The target is a muconolactone isomerase domain-containing protein from an Actinomycetes bacterium.

Target sequence: MLFHVDARIPEGVDITPLLADEVAAVAELRRIGFIEQLFRRPDGSGAYLIVESESEATAQDTLDALPFPRAGLMVMYVTAIERM

Starting antibody Fv, with the heavy chain (HC) and light chain (LC) each numbered sequentially: VH: DVQLQESGPSLVKPSQTLSLTCSVTGDTSSILFLSWIRKFPGNRLEYMGFVFGEVNAKYNPSLKSRISITRDTSKNQYYLDLNSVTTEDTATYYCANLSLDYWGQGTLVTVSA VL: DIVLTQSPATLSVTPGNSVSLSCRASQSVRDRLHWYQQKSHESPRLLIKYADELESGIPSRFSGSGSGTDFTLSINSVETEDFGMYFCQQARFSSTTFGGGTKLEIK

Backbone model:
Amino acid sequence: MLFHVDARIPEGVDITPLLADEVAAVAELRRIGFIEQLFRRPDGSGAYLIVESESEATAQDTLDALPFPRAGLMVMYVTAIERM
Amino acid sequence: DVQLQESGPSLVKPSQTLSLTCSVTGDTSSILFLSWIRKFPGNRLEYMGFVFGEVNAKYNPSLKSRISITRDTSKNQYYLDLNSVTTEDTATYYCANLSLDYWGQGTLVTVSA
Amino acid sequence: DIVLTQSPATLSVTPGNSVSLSCRASQSVRDRLHWYQQKSHESPRLLIKYADELESGIPSRFSGSGSGTDFTLSINSVETEDFGMYFCQQARFSSTTFGGGTKLEIK
């Protein structure tokens, strides 16, 4: 199943301490096919993702293991989608 | 620097459960997701699945009814259980990170009566 | 499941010559195709990611090309250390699969 993810970094949050860890973890999830597409907002406020997972719960749990969400630096909104 | 090491029995009887442990040492925080892969006689590789979080895992559909991958974060250990084995499960078993750029040395498991 | 077909199954080459190894996918994997080398008694080693990106520390005589369903690993001027197994992996979908491998051996 496919899911759209709206990933938001709240105003005033300093992501610098975890940025390298987040980039590395995201790269792993892209390499294994969980993250199908990734689009960064140019203003640095977050990203949009297309992810592939067996369920919304599994998608959410996988995303929550990333450094930013795990540390509370990012809020992610997951919505089921389908390919036309 | 991180090191992965598989351990467990080298011989398992048909119909039993194959149980392996992956121990992570060194920079254990660099492993967020842990994969299991096996190589059959004849050099065919099969991705078995990975574990994330405490109890969440994603499995190869061909194994879904027989496989369990779990972790104990307090021990930096990850576990593979494969139920109801047959001689076709004879393989070298590897643990690796999710992106498959850090691999254990592998452990040969023979399934034989 | 996406089937990856590697050919040839075995490739014999004299050191110094160049070779190309083929991987074909049963459906498009775009650029989500990675290449691994496995020598005897060793674990697999990542060579090429995303069809054509050379992994850090891999000699420049290795290169990858292709997209969609047809992919090639090329080795310019094969060295004796290059003999072993080569596998492709698709990761377009999270149900990742490997090809059957190509054995590169001395002629």

All structures and mutation effects described here are inferred from computer predictions, not measured.

Round 1 combines HC S99A and LC F93M. HC Ser99, in CDR-H3, packs against target Glu28 and Arg31 and hydrogen-bonds to both through its backbone, while LC Phe93, in CDR-L3, only grazes target Ile32, Gly33 and Glu52. The pair is predicted to improve binding, and this design becomes the reference against which further changes are compared. HC Ala99 keeps the serine's contacts, and LC Met93 packs on target Ile32 and Phe34, forming a backbone hydrogen bond with Ile32. Flexible methionine may fit this hydrophobic patch better, though neither mutation is tested alone.

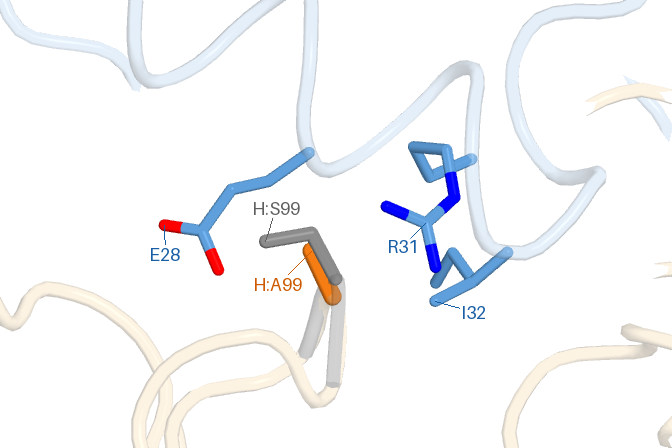
HC S99A beside target Glu28, Arg31 and Ile32, with the old side chain in gray, the new one in orange and target residues in blue. Here and below, any dashes link polar atoms that lie close in one sampled model; some don't hold up in repeat predictions, and the text doesn't count them.

Round 2 brings HC I31R, HC F52L and LC R92S. HC Ile31 (CDR-H1) has no stable contact, and HC Phe52 (CDR-H2) rests on target Asp61 and Thr62. LC Arg92 has a salt bridge to target Glu52 and a backbone hydrogen bond with target Ile32. Predicted to be beneficial, all three are carried into the new reference. HC Arg31 forms a salt bridge with target Asp21, HC Leu52 packs on target Thr62 and Ala65, and LC Ser92 only brushes target Ile32. The new charge pair and repacking may outweigh the lost arginine contacts.

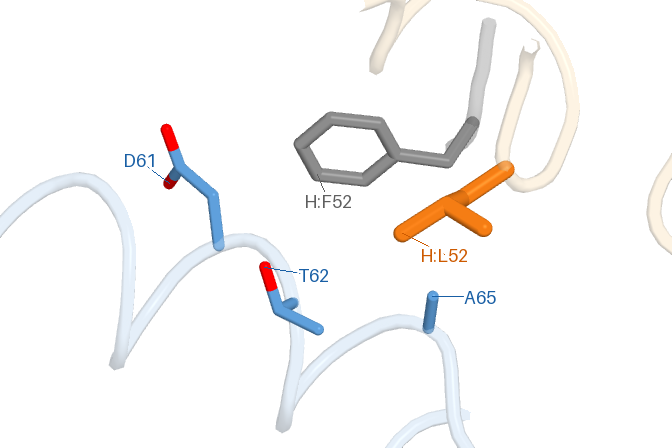
HC F52L with target Asp61, Thr62 and Ala65.

Round 3 tests HC A99V, at the alanine lying against target Glu28 and Arg31. This is predicted to impair binding severely. Valine still touches both, but the backbone hydrogen bond to target Glu28 disappears, as does the packing of HC Asn97 on it. A branched side chain probably keeps the loop from settling against the target helix.

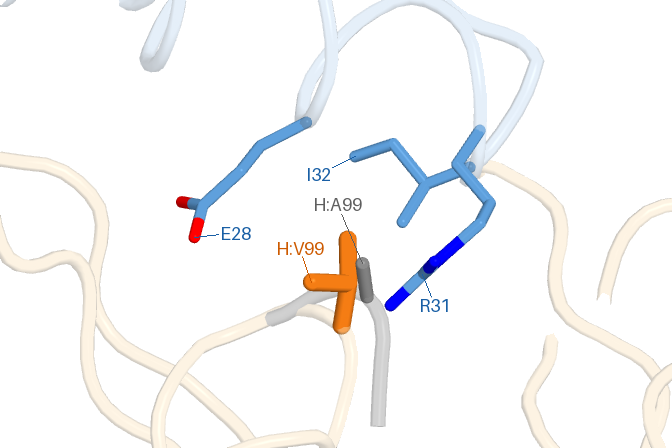
HC A99V with target Glu28, Arg31 and Ile32.

In round 4, HC F33V replaces a CDR-H1 ring that packs on target Ala25 and Leu29. The mutation is predicted to be strongly deleterious. No reliable binding pose emerges, perhaps because valine is too short to cover this hydrophobic surface.

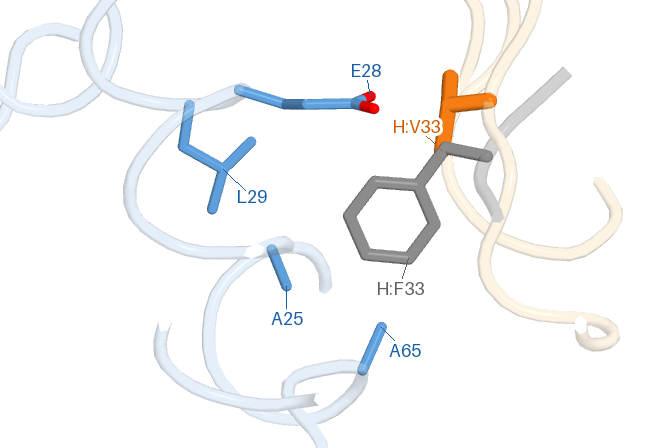
HC F33V with target Ala25, Glu28, Leu29 and Ala65.

Round 5 changes the same ring, on target Ala25 and Leu29, through HC F33L. Predicted binding is greatly impaired. Leucine loses both contacts and merely skims target Glu28. Taken with valine, this suggests that the site needs the reach and flat face of phenylalanine as well as hydrophobicity.

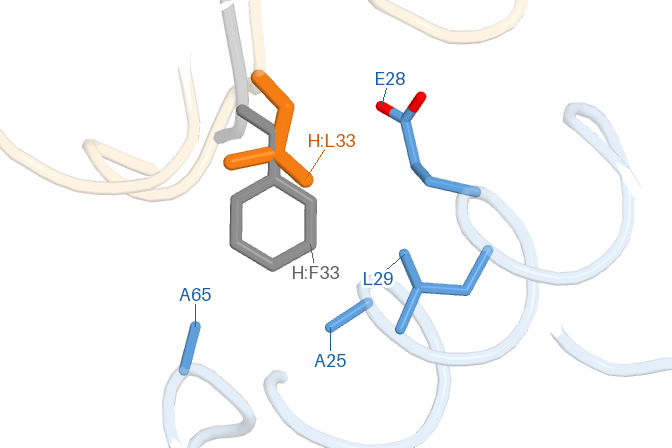
HC F33L with target Ala25, Glu28, Leu29 and Ala65.

Round 6 introduces LC Y50N in CDR-L2, where tyrosine packs on target Arg31 and hydrogen-bonds to its backbone. The predicted effect is highly deleterious. Asparagine hardly reaches the arginine, and framework residue LC Tyr36 also loses its hydrogen bond to it. The ring likely helps hold that long side chain in place.

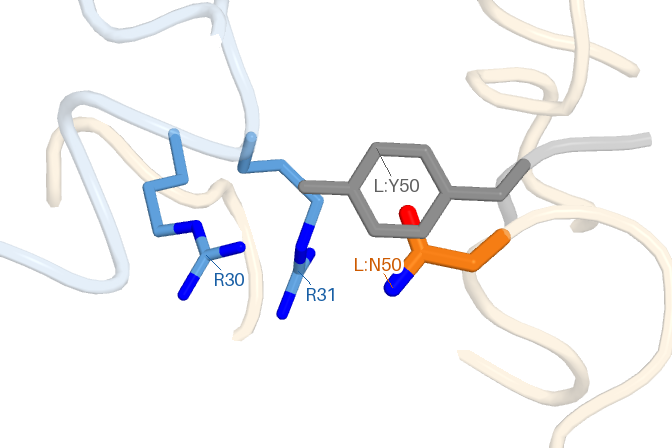
LC Y50N with target Arg30 and Arg31.

HC L98F, in round 7, alters a CDR-H3 leucine that packs on target Glu28 and Ile32 and makes a backbone hydrogen bond to Glu28. It is predicted to impair binding sharply. The complex cannot be modelled with confidence, and a rigid ring may simply not fit the space that leucine fills.

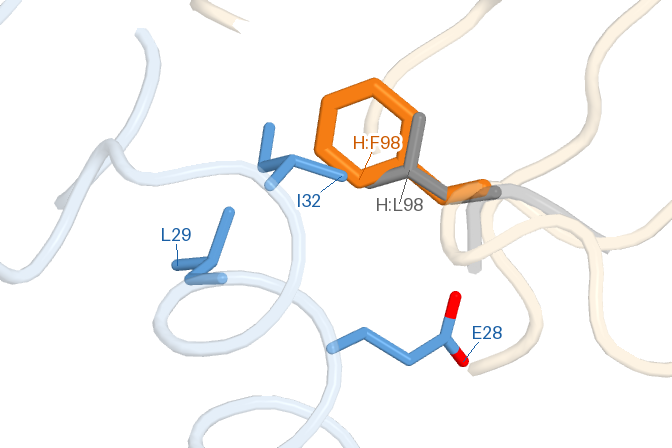
HC L98F with target Glu28, Leu29 and Ile32.

Round 8 returns to the alanine against target Glu28 and Arg31 with HC A99Y. This is predicted to be very deleterious. No dependable pose is found, which, together with the valine result, points to little room at this position.

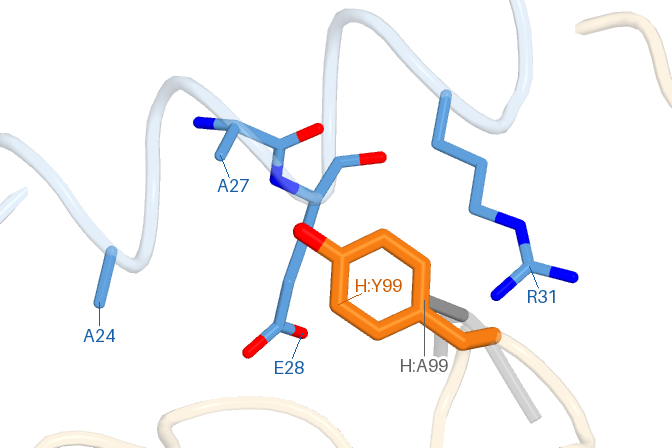
HC A99Y with target Ala24, Ala27, Glu28 and Arg31.

Round 9 groups HC L32I, HC K58D and LC S92R. HC Leu32 has no persistent contact, HC Lys58 (CDR-H2) forms a salt bridge with target Glu54, and LC Ser92 lightly touches target Ile32. Together they are predicted to impair binding. HC Ile32 stays out of contact, and LC Arg92 regains its backbone hydrogen bond but not its salt bridge. HC Asp58 puts a negative charge beside target Glu54, a plausible cause, although the reversal is not isolated.

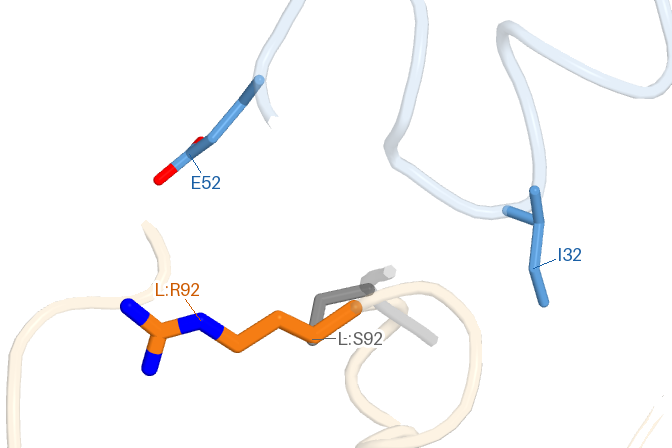
LC S92R with target Ile32 and Glu52.

Round 10 makes HC N56L in CDR-H2, where asparagine hydrogen-bonds to the backbone of target Asp61. The change is predicted to improve binding and joins the reference. Leucine packs on target Asp61, neighbouring HC Val55 now packs on target Asp61 and Ala65, and HC Glu54 gains a salt bridge to target Arg70. Trading one hydrogen bond for nonpolar contact seems to seat the whole loop better on this helix.

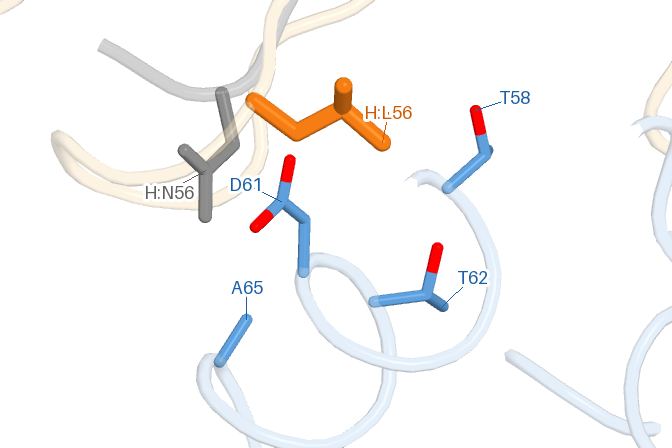
HC N56L with target Thr58, Asp61, Thr62 and Ala65.

Round 11 tries HC L98M, at the leucine spanning target Glu28 and Ile32. A large loss of binding is predicted. Methionine keeps the backbone hydrogen bond and the Ile32 contact but no longer packs on target Glu28, and the salt bridge from HC Arg31 to target Asp21 is lost. Leucine's particular branched shape may matter here.

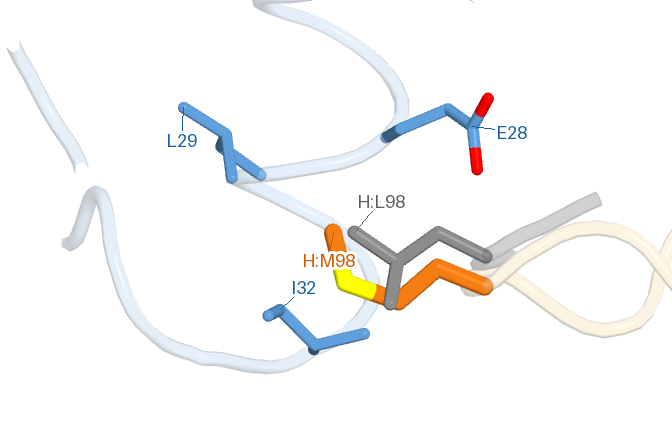
HC L98M with target Glu28, Leu29 and Ile32.

In round 12, LC M93E changes the methionine that packs on target Ile32 and Phe34. It is predicted to be deleterious. Glutamate keeps the backbone hydrogen bond and Phe34 contact and adds hydrogen bonds to target Ser53 and Thr62, but it stops packing on target Ile32 and lies near target Glu54. Repulsion and lost hydrophobic contact probably outweigh the new bonds.

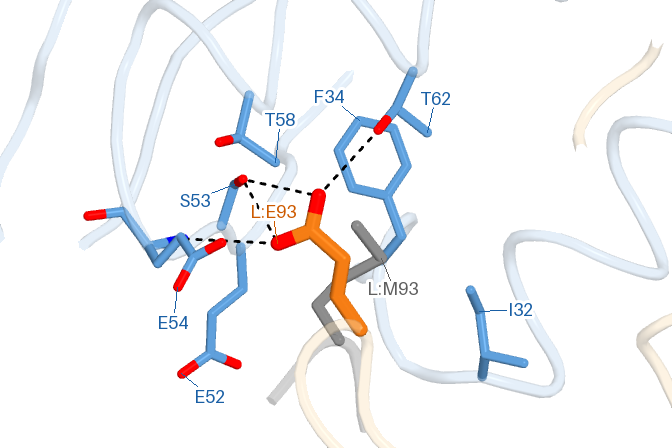
LC M93E with target Ile32, Phe34, Ser53, Glu54 and Thr62.

Round 13 pairs HC L98M with LC S92G. HC Leu98 contacts target Glu28 and Ile32, and in the current reference LC Ser92 has a backbone hydrogen bond with target Ile32. The combination is predicted to impair binding heavily. Glycine loses that bond, and salt bridges to target Arg70 and Glu52 disappear elsewhere. Methionine now packs on target Glu28, Leu29 and Ile32, so its own contacts do not explain the result, though L98M alone fares poorly too.

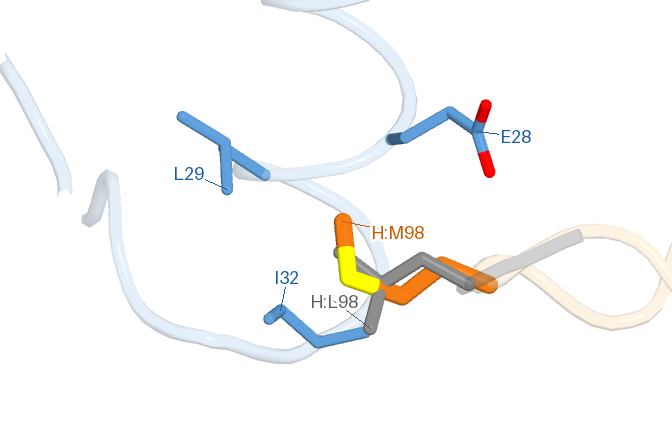
HC L98M with target Glu28, Leu29 and Ile32.

Round 14 combines HC L98I, HC A99Y and LC M93Y, at positions that together cover target Glu28, Arg31, Ile32 and Phe34. The set is predicted to be severely deleterious. It yields no trustworthy pose. Since A99Y does this on its own, little can be concluded about the other two.

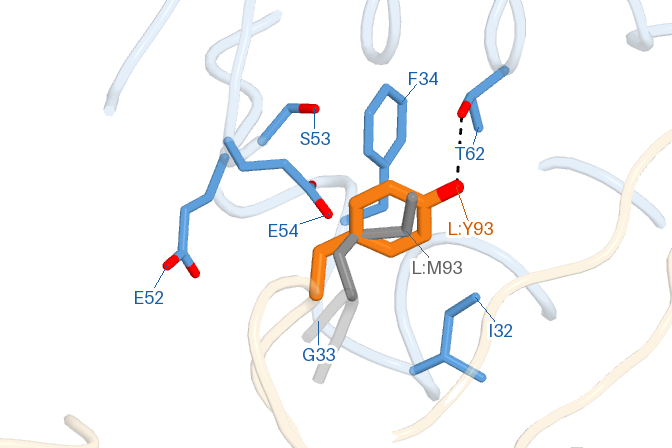
LC M93Y with target Ile32, Phe34, Glu52 and Glu54.

Round 15 applies LC Y50L and LC A91G, where the tyrosine holds target Arg31 and the CDR-L3 alanine packs on target Ile32. Binding is predicted to be much impaired. Neither replacement keeps a stable contact, and the antibody shifts on the target. Removing support from two adjacent target residues probably loosens the pose.

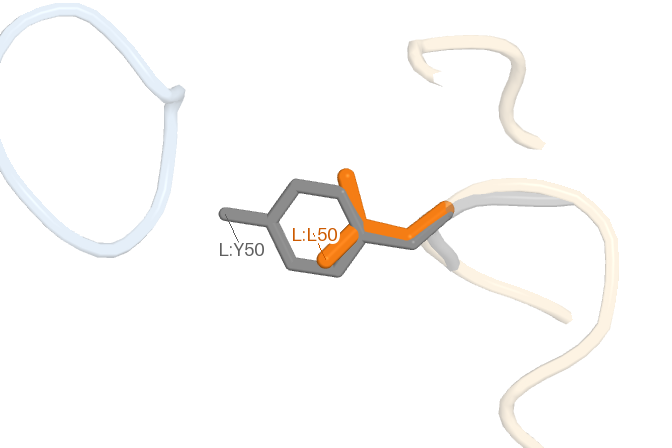
LC Y50L, with the old binder overlaid on the new pose and no target residue near enough to draw.

Round 16 comprises HC F33V, HC N97K and LC S92I. HC Phe33 now covers target Ala25, Leu29 and Ala65, HC Asn97 packs on and hydrogen-bonds to target Glu28, and LC Ser92 bonds to the backbone of target Ile32. The prediction is strongly deleterious. The pose is unresolved, as with F33V alone, so the other mutations cannot be judged.

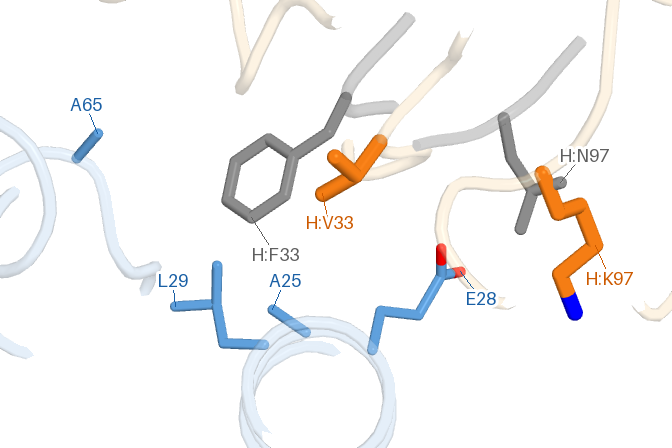
HC F33V and N97K with target Ala25, Glu28, Leu29 and Ala65.

Round 17 examines HC L52Y, at the leucine resting on target Thr62 and Ala65. It is predicted to impair binding. Tyrosine keeps only the Ala65 contact, HC Phe33 loses its own contact there, and HC Arg31 gives up target Asp21 and sits near the like-charged target Arg70. The larger ring may displace its neighbours.

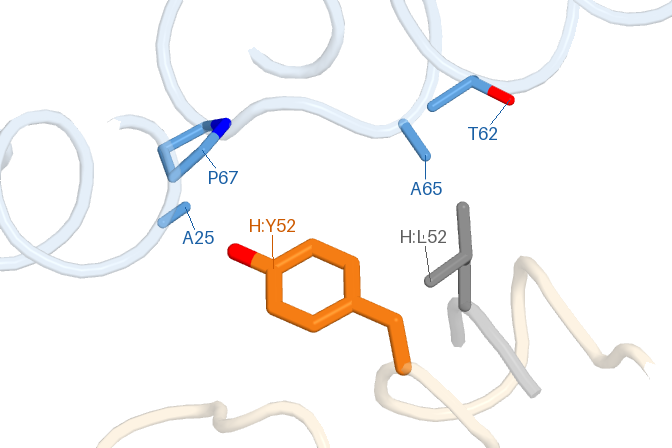
HC L52Y with target Ala25, Thr62, Ala65 and Pro67.

Round 18 joins HC D101S and LC M93T. HC Asp101, in CDR-H3, forms a salt bridge with target Arg31, and LC Met93 packs on target Ile32 and Phe34. These are predicted to impair binding greatly. No convincing pose remains. Losing the arginine's charge partner, shortening the hydrophobic side chain, or both could be responsible.

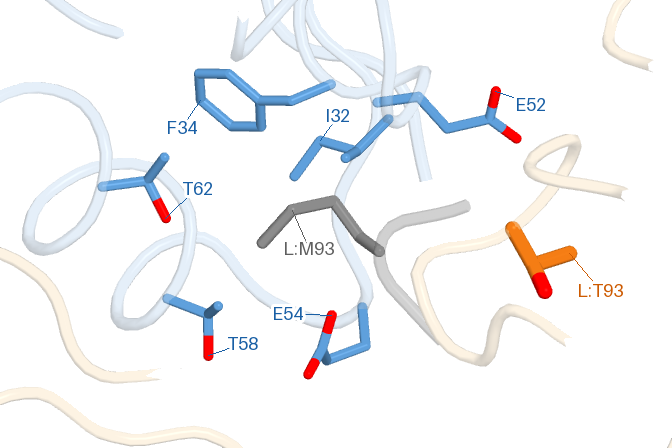
LC M93T, overlaid on the reference pose, with target Ile32, Phe34, Glu52 and Glu54.

The best design is the reference from round 10, carrying HC I31R, F52L, N56L and S99A with LC R92S and F93M. Its interface is confidently modelled, and it is predicted to bind far better than the starting antibody.

Final sequence: VH: DVQLQESGPSLVKPSQTLSLTCSVTGDTSSRLFLSWIRKFPGNRLEYMGFVLGEVLAKYNPSLKSRISITRDTSKNQYYLDLNSVTTEDTATYYCANLALDYWGQGTLVTVSA VL: DIVLTQSPATLSVTPGNSVSLSCRASQSVRDRLHWYQQKSHESPRLLIKYADELESGIPSRFSGSGSGTDFTLSINSVETEDFGMYFCQQASMSSTTFGGGTKLEIK

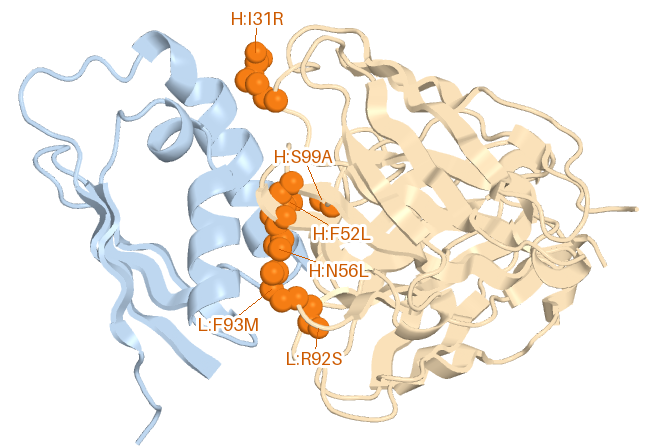
The final complex, with the target in pale blue, the binder in pale orange and the side chains that differ from the start as orange spheres.

The predictions favor a close fit around the target helix bearing Glu28, Arg31 and Ile32. That means leucine at HC 98, a residue as small as alanine at HC 99, and phenylalanine at HC 33 over target Ala25, Leu29 and Ala65. Target Arg31 is held by an aromatic ring at LC 50, with HC Asp101 supplying the opposite charge, and target Ile32 and Phe34 suit a flexible hydrophobic residue at LC 93. On the helix containing target Asp61 to Ala65, leucines at HC 52 and 56 are favored. The best design also matches charges, with HC Arg31 to target Asp21, HC Lys58 to target Glu54 and HC Glu54 to target Arg70, though none of these pairs is tested alone.

The predictions disfavor added bulk at HC 99, phenylalanine or methionine at HC 98, tyrosine at HC 52, loss of the rings at HC 33 and LC 50, and acidic side chains near target Glu54.